User: The target is a PqqD family protein from Actinomycetaceae, possibly a single domain of it: MFSRKKNTGGVEGLKLSPSVSVIEGEQGTVLFDARRGEYYQVNELGLLIVRALAEGEDFASIVNRIVAAYEVTPQTATEDVTNFLLQVKDLGVVE

The starting binder is a nanobody, numbered sequentially along its chain: QVQLVESGGGLVQAGGSLRLSCAASGRTYIINAMGWFRQAQGKEREFVATILLGSGSTYYTNSVKGRFTISRDDATNTVYLQMNSLKPEDTAIYYCAAANLISIDQAGSEAEYLYWGQGTQVTVSS

Computed backbone of the complex, before any changes:
């Protein structure tokens, strides 16, 4: 069995940009980037990841939350968290 | 990794109504938008409507505003397209599509939709 020793580089240690706010209301939840003046839509997965980052959780802890919440394998959760973080890093939502 | 299955197409007289359904299965937690595109014979596929799954915000192409309504059932990962006041020019194959959009301004762009159903035929007769 091949053991994975480390996640992809570049997404571990990412934090929510200080310019980004989670705006939660009765009409739904969006991210607002005050620096760019941009609104972003996230689903429940994205919101879970973003809130965990805001609370200072590390990558491994976030993956464990996804495994528990959606009953997926750790490999699948790692891929999905990694893909989300890369996407929002490109947008400047995390850094 | 996401599968989309459309249903509800058929033949209807002009002025009539149909309701299309699209059920999503698989790794549905990675999608953030579900919508409908249509393609009439000999024409390019065009955007019809989409709903953002996080906020519930909806977007429509101009020619269907006021006649079509997109909605969702969160419990079943299903979206619906209620099509009222149908016209012969609404005749097309209707495709369900899904995306993991984060930027709201791309909701009508076909290129952002990664998962597609097989399509369901809607025919509106005079």
């Amino acid at each position: 069995m091949f053991s994975r020793k480390k996640n992809t580089g570049g997404v571990e240690g990412l934090k929510l940009s200080p310019s980004v706010s989670v705006i939660e209301g009765e009409q739904g939840t969006v991210l607002f980037d005050a620096r760019r003046g941009e609104y972003y839509q996230v689903n429940e997965l994205g919101l879970l990841i973003v809130r965990a980052l805001a609370e200072g959780e590390d990558f491994a802890s976030i993956v464990n939350r996804i495994v528990a919440a959606y009953e997926v394998t750790p490999q699948t959760a790692t891929e999905d968290v990694t893909n989300f973080l890369l996407q929002v890093k490109d947008l400047g939502v995390v850094e | 990794q996401v599968q989309l299955v459309e249903s509800g197409g058929g033949l209807v007289q002009a002025g009539g109504s149909l309701r299309l359904s699209c059920a999503a299965s698989g790794r549905t937690y990675i999608i953030n938008a579900m919508g409908w595109f249509r393609q009439a014979q000999g024409k390019e596929r065009e955007f019809v409507a989409t709903i953002l799954l996080g906020s519930g915000s909806t977007y429509y192409t101009n020619s269907v505003k006021g006649r079509f309504t997109i909605s969702r059932d969160d419990a079943t990962n299903t979206v619906y397209l209620q099509m009222n006041s149908l016209k012969p020019e609404d005749t097309a194959i209707y495709y369900c599509a899904a995306a993991n959009l984060i930027s709201i301004d791309q909701a009508g762009s076909e290129a952002e939709y990664l998962y597609w159903g097989q399509g369901t035929q809607v025919t509106v007769s005079s």

Where do they meet?

Advisor: The site spans a target strand carrying Tyr39 and Tyr40, the loop from Gln41 to Asn43, and helical residues including Leu45, Asp80, Gln87 and Leu91. The binder's CDR1 reaches Asn43 and Asp80, while CDR2 and CDR3 approach Gln41. All structures and outcomes here are computed, with no experimental check. Each variant is compared with the template, the best design so far.

User: How does binding shift if the binder takes on G54S?

Advisor: It probably does not shift, so the template stays. Glycine and serine at this CDR2 position both just graze the target's Gln41 to Asn43. A few contacts come and go elsewhere, with no apparent net effect.

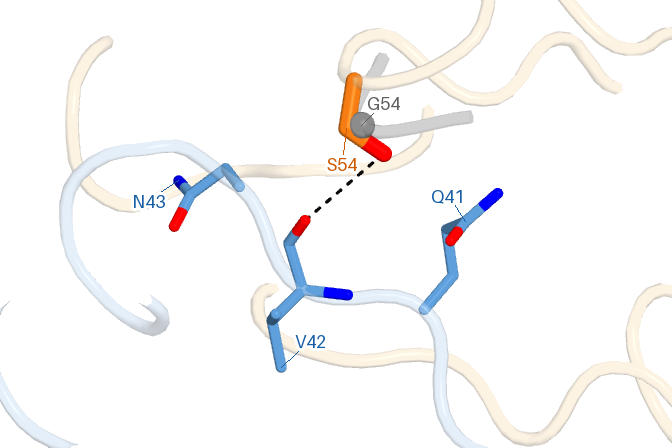
G54S beside target Gln41, Val42 and Asn43, with the old side chain gray, the new one orange and target residues blue. Here and below, any dashes link polar atoms that lie close in one sampled model; only those that persist from model to model count as bonds in the text.

User: With N32R, does the binder hold on more firmly?

Advisor: No, far less firmly, by prediction. Binder Asn32 lies against the target's Val42 and Asn43 and hydrogen-bonds to the backbone of Gln41 and Asn43. The variant cannot be placed reliably. A long, charged arginine probably fits poorly where a short amide meets the main chain.

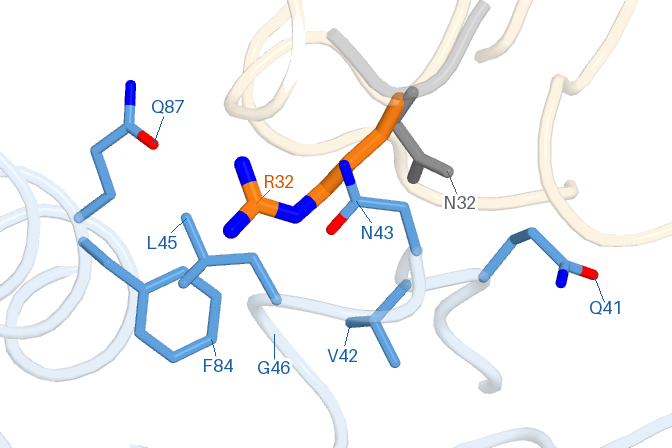
N32R with target Gln41, Val42, Asn43 and nearby residues.

User: Does R27A/N32V/S55T bind more tightly or more loosely?

Advisor: More loosely, as modelled, and its position is uncertain. Alanine cannot keep binder Arg27's salt bridge to target Asp80, and valine lacks Asn32's amide. Binder Ser55, whose backbone bonds to target Gln41, changes too, so no single substitution can be blamed.

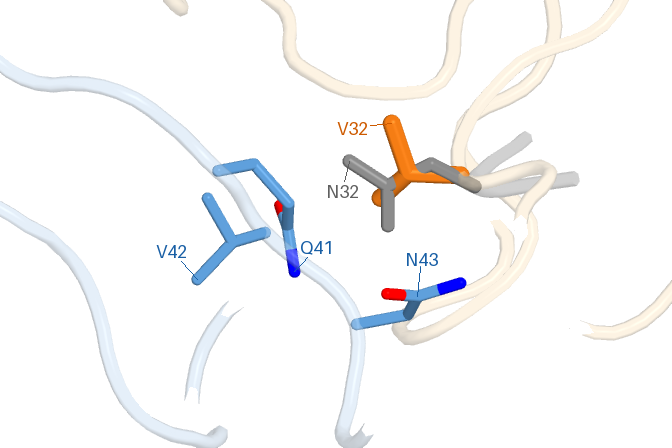
N32V with target Gln41, Val42 and Asn43.

User: What does Y29L do to binding?

Advisor: It likely weakens it. Binder Tyr29 rests against the target's Leu45, Tyr70, Val72 and Asp80, and hydrogen-bonds to Asp80. With leucine, no dependable arrangement emerges. The spot seems to need both the broad ring and its hydroxyl.

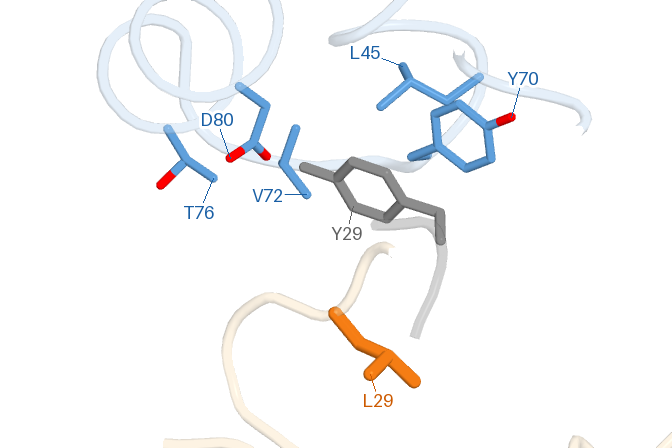
Y29L laid onto the template's pose, with target Leu45, Tyr70, Val72 and Asp80.

User: Is the hold firmer with I30S/N32A/I102Y?

Advisor: No, it is predicted to be weaker, with no clear placement. In the template, Ile30 touches target Asp80, and CDR3's Ile102 nestles among target Tyr40, Phe84, Gln87 and Leu91. Shrinking the first, enlarging the second or removing Asn32's amide could each contribute.

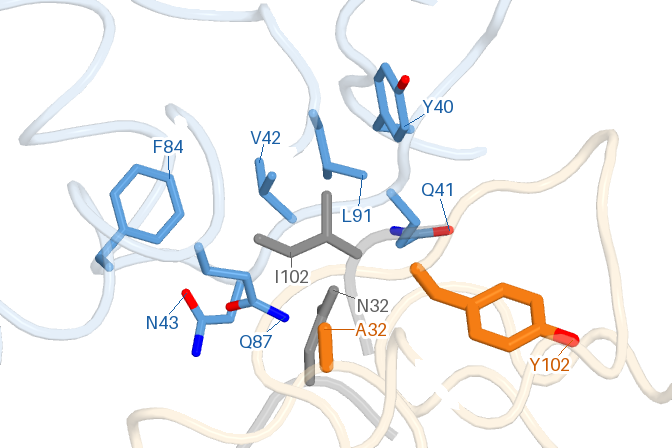
I102Y and N32A with target Tyr40 to Asn43, Phe84, Gln87 and Leu91.

User: Is I31Q tighter or looser than the template?

Advisor: Looser, in the prediction, and the binding geometry becomes unclear. Binder Ile31 bonds to target Asn43 through its backbone, which glutamine could also do, so the contacts leave this unexplained.

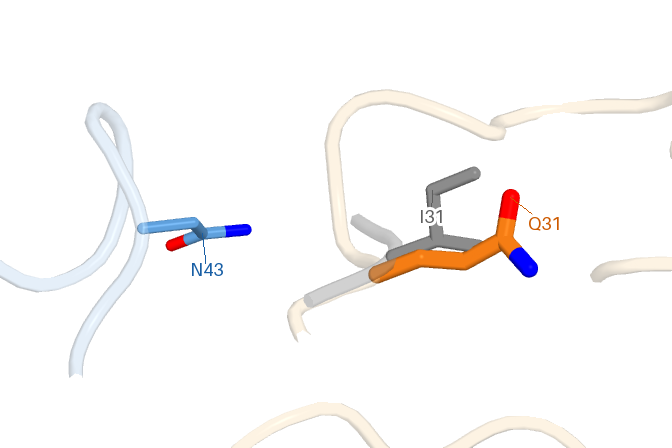
I31Q beside target Asn43.

User: How does binding respond to I102L?

Advisor: It is expected to strengthen greatly, and this becomes the template. Leucine keeps the backbone-to-backbone hydrogen bond with target Gln41 and still meets Gln87 and Leu91, though no longer Tyr40 or Phe84. CDR1 also resettles: Tyr29 bonds to the backbone of target Leu45, and Ile30 takes over the backbone bonding to Asn43 from Tyr29 and Ile31. That reseating may matter, since leucine's own contacts do not explain the gain.

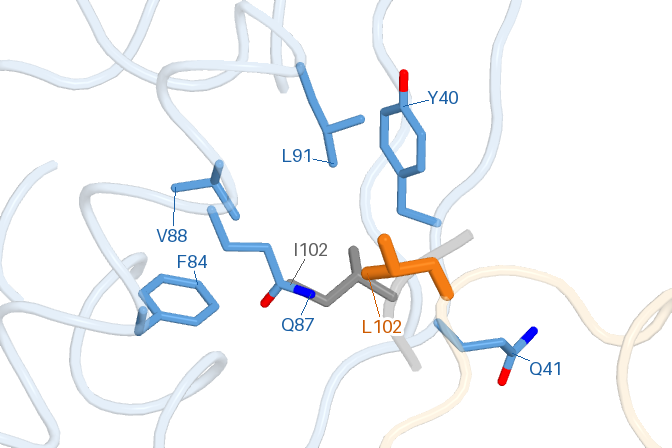
I102L among target Tyr40, Gln41, Phe84, Gln87 and Leu91.

User: Does L52R/L101E/L102F give a firmer hold?

Advisor: No, the computed hold is much weaker and the placement unreliable. Binder Leu52 and Leu101, which only brush target Gln41, become charged, while a rigid ring replaces the leucine beside target Gln87 and Leu91. Their effects cannot be separated.

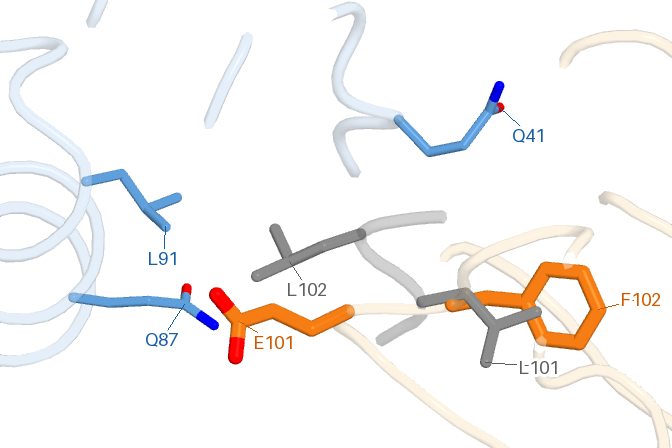
L102F and L101E laid onto the template's pose, with target Gln41, Gln87 and Leu91.

User: Does I104W bind more tightly or more loosely?

Advisor: More loosely, as modelled. Binder Ile104 leans on target Gln41, whereas tryptophan hardly reaches it. In this template, the large ring apparently finds no surface to settle against.

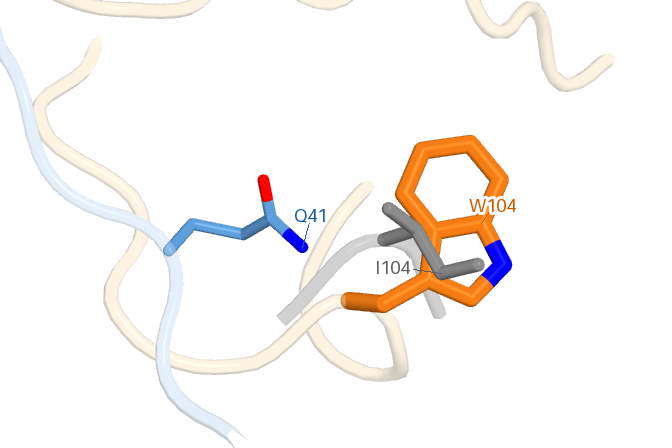
I104W beside target Gln41.

User: How does binding shift with R27T?

Advisor: It likely weakens sharply, and the binder has no trustworthy position. Its Arg27 lies along target Thr76 and forms a salt bridge with Asp80. Threonine is short and neutral, so losing that charge pair is the probable cause.

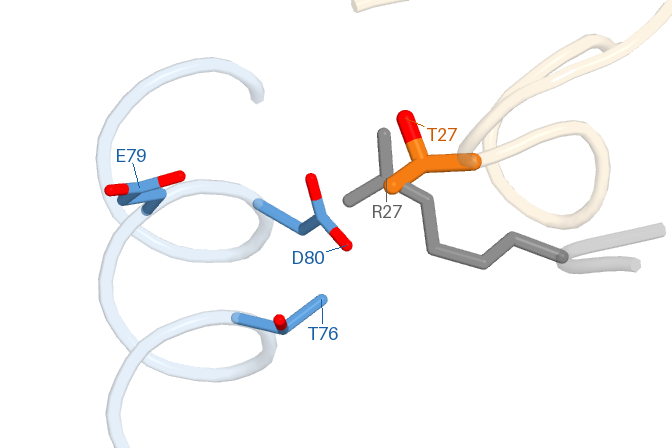
R27T with target Thr76, Glu79 and Asp80.

User: With S103F, is the hold firmer?

Advisor: Yes, firmer by prediction, and the substitution is carried forward. Binder Ser103 only skims target Gln41, but phenylalanine lies against Tyr40. Bringing two aromatic side chains together plausibly outweighs Leu102 losing touch with target Gln87.

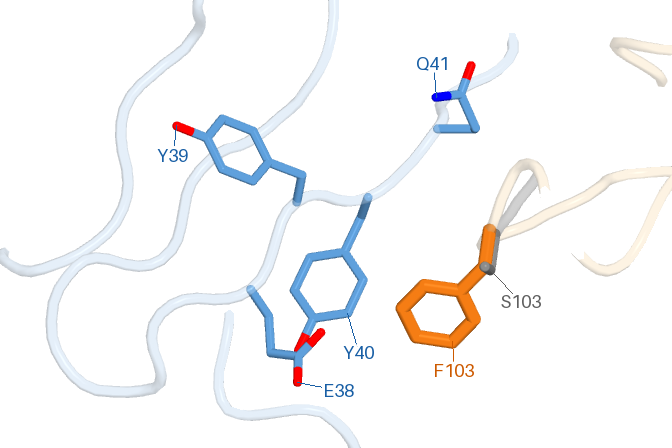
S103F with target Glu38, Tyr39, Tyr40 and Gln41.

User: Is Y29S/L52V/I104R tighter or looser?

Advisor: Much looser, as computed, and the binder docks differently. Ser29 keeps none of the tyrosine's contacts, and Val52 moves to target Gln87. Arg104 leaves target Gln41 for salt bridges with Glu79 and Asp80, which apparently cannot make up for the original arrangement. Losing Tyr29 is a plausible cause, though it is not isolated here.

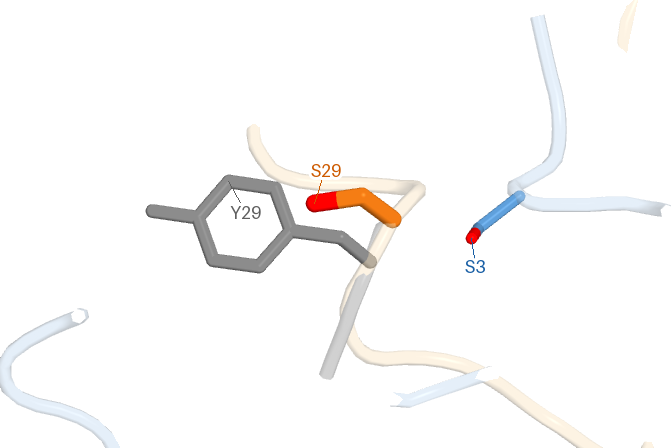
Y29S with the old binder laid onto the new pose, showing target Ser3.

User: What does I104W do now that the template has Phe103?

Advisor: It likely weakens binding here too. Tryptophan again trades the isoleucine's contact with target Gln41 for a glancing one, so an aromatic neighbour alone does not seem to seat it.

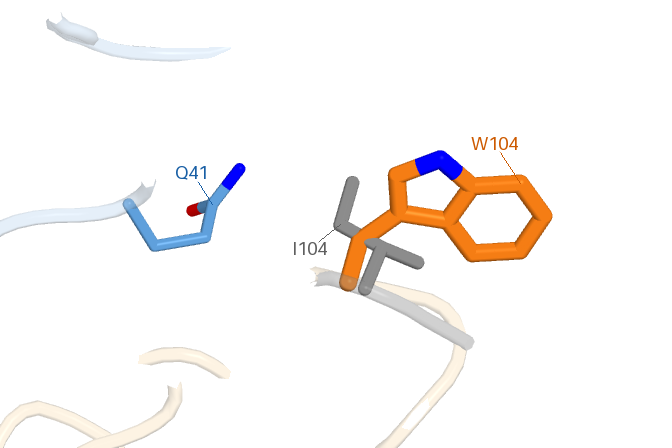
I104W in the Phe103 template, beside target Gln41.

User: Does L102D make the hold firmer?

Advisor: No, far weaker, by prediction. Aspartate keeps the backbone bond to target Gln41 but loses leucine's contact with Leu91. A carboxylate is probably costly next to that nonpolar side chain, and the backbone bond seems insufficient alone.

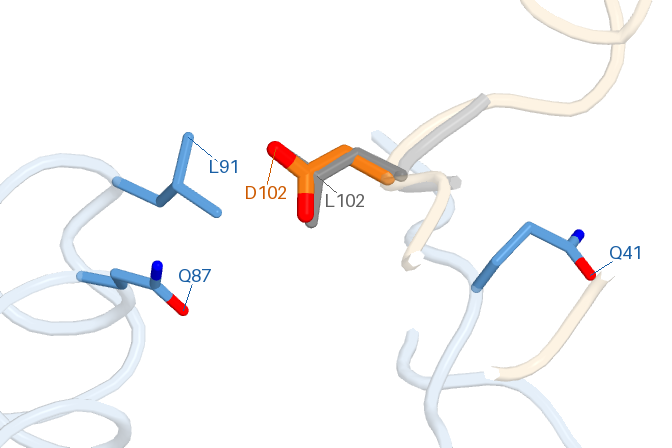
L102D with target Gln41, Gln87 and Leu91.

User: Does N100G bind more tightly or more loosely?

Advisor: Far more loosely, as modelled. CDR3's Asn100 hydrogen-bonds to target Asn43, while glycine makes no lasting contact. Binder Leu102 also loses its backbone bond to target Gln41, and CDR1 returns to its starting hydrogen bonds. Asn100 may therefore help hold both loops in register.

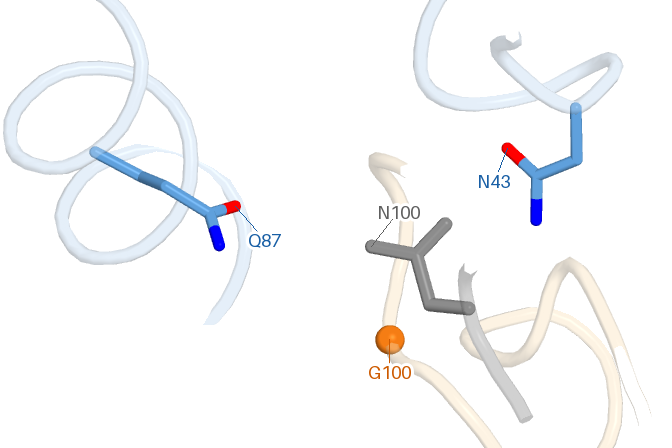
N100G with target Asn43 and Gln87.

User: How does binding shift with I30L/L102I/I104W?

Advisor: It probably strengthens, making this the template. Leu30 keeps the backbone bond to target Asn43 and adds contact with Asp80. Ile102 reaches target Tyr40 and Gln87 as well as Leu91, and Phe103 gains a backbone bond to Gln41. Trp104 now spreads across target Val30, Tyr39, Tyr40 and Gln41. Since tryptophan fares worse on its own, its fit seems to depend on one or both accompanying substitutions, and the credit belongs to the set.

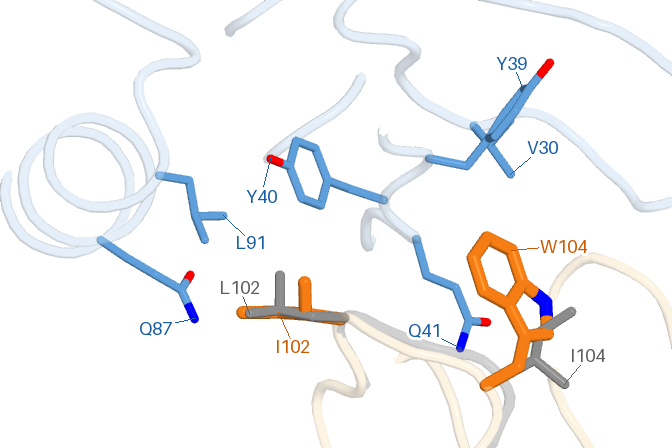
L102I and I104W with target Val30, Tyr39, Tyr40, Gln41, Gln87 and Leu91.

User: Is the hold firmer with L30Y?

Advisor: No, it is predicted to be much weaker. Tyrosine keeps the backbone bond to target Asn43 but rests on Leu45 instead of Asp80. In CDR3, Phe103 loses its bond to target Gln41, and Trp104 lets go of Val30 and Tyr39. The bulkier ring may nudge the whole binder out of place.

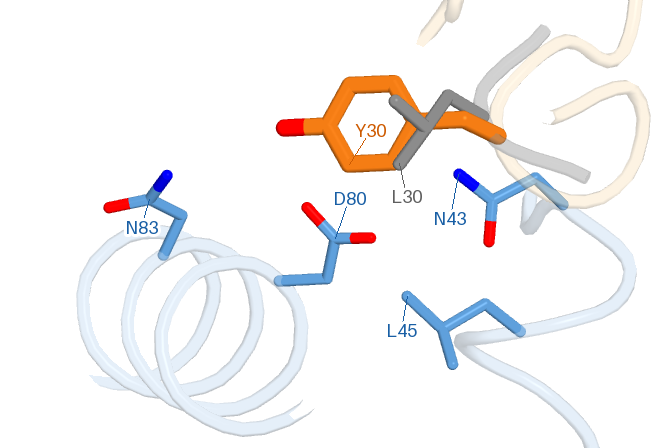
L30Y with target Asn43, Leu45, Asp80 and Asn83.

User: Is I31M tighter or looser?

Advisor: Looser, as computed. Both side chains make only faint contact with target Asn43, yet binder Phe103 loses its backbone bond to Gln41. As with glutamine here, the effect may be indirect, with branched isoleucine better at supporting the loop's shape.

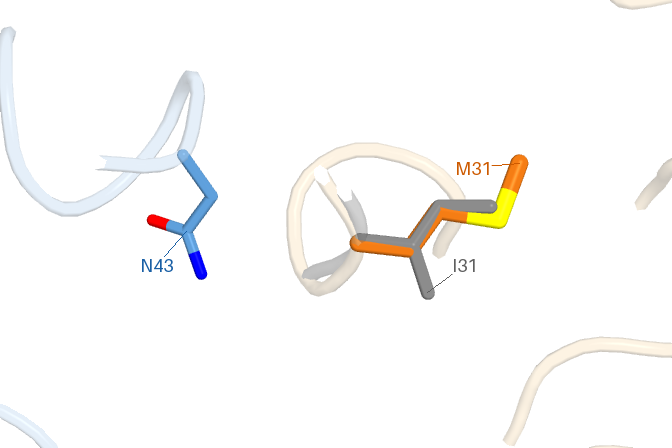
I31M beside target Asn43.

User: Which design comes out best overall?

Advisor: The one carrying I30L/S103F/I104W relative to the start, with position 102 back at isoleucine. It is predicted to bind far better than the starting nanobody, and its interface is modelled with confidence.

Its sequence is: QVQLVESGGGLVQAGGSLRLSCAASGRTYLINAMGWFRQAQGKEREFVATILLGSGSTYYTNSVKGRFTISRDDATNTVYLQMNSLKPEDTAIYYCAAANLIFWDQAGSEAEYLYWGQGTQVTVSS

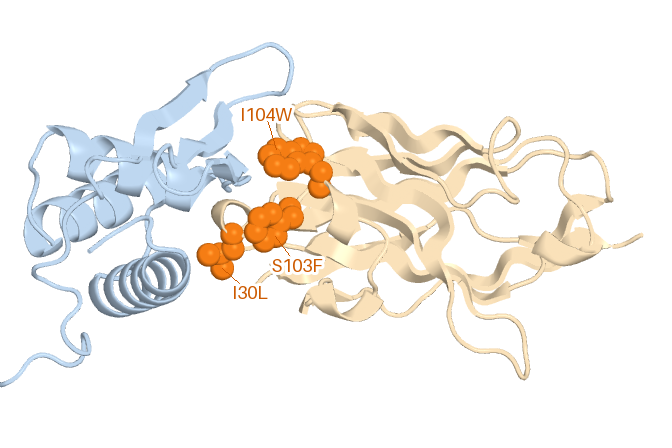
The final complex, with the target pale blue, the binder pale orange and side chains that differ from the start as orange spheres.

User: What does this target want from a binder?

Advisor: The predictions favor two anchoring loops. In CDR1, they favor Arg27 for its salt bridge to target Asp80, and Tyr29 to cover Leu45, Tyr70 and Val72 while hydrogen-bonding to Asp80. Position 30 suits leucine or isoleucine, and position 31 does best as isoleucine. Short amides at binder positions 32 and 100 suit the target's Asn43.

In CDR3, they favor a branched aliphatic residue at 102 against target Leu91, with its backbone bonded to Gln41, and phenylalanine at 103 against Tyr40. Tryptophan at 104 covers target Val30 and the Tyr39 to Gln41 stretch, but is favored only alongside Leu30 and Ile102.

They argue against shortening Arg27, Tyr29 or Asn100, and against arginine at 32, aspartate at 102, tyrosine at 30, and glutamine or methionine at 31. Because a substitution in one loop can shift contacts in the other, each is best judged in the template that will carry it.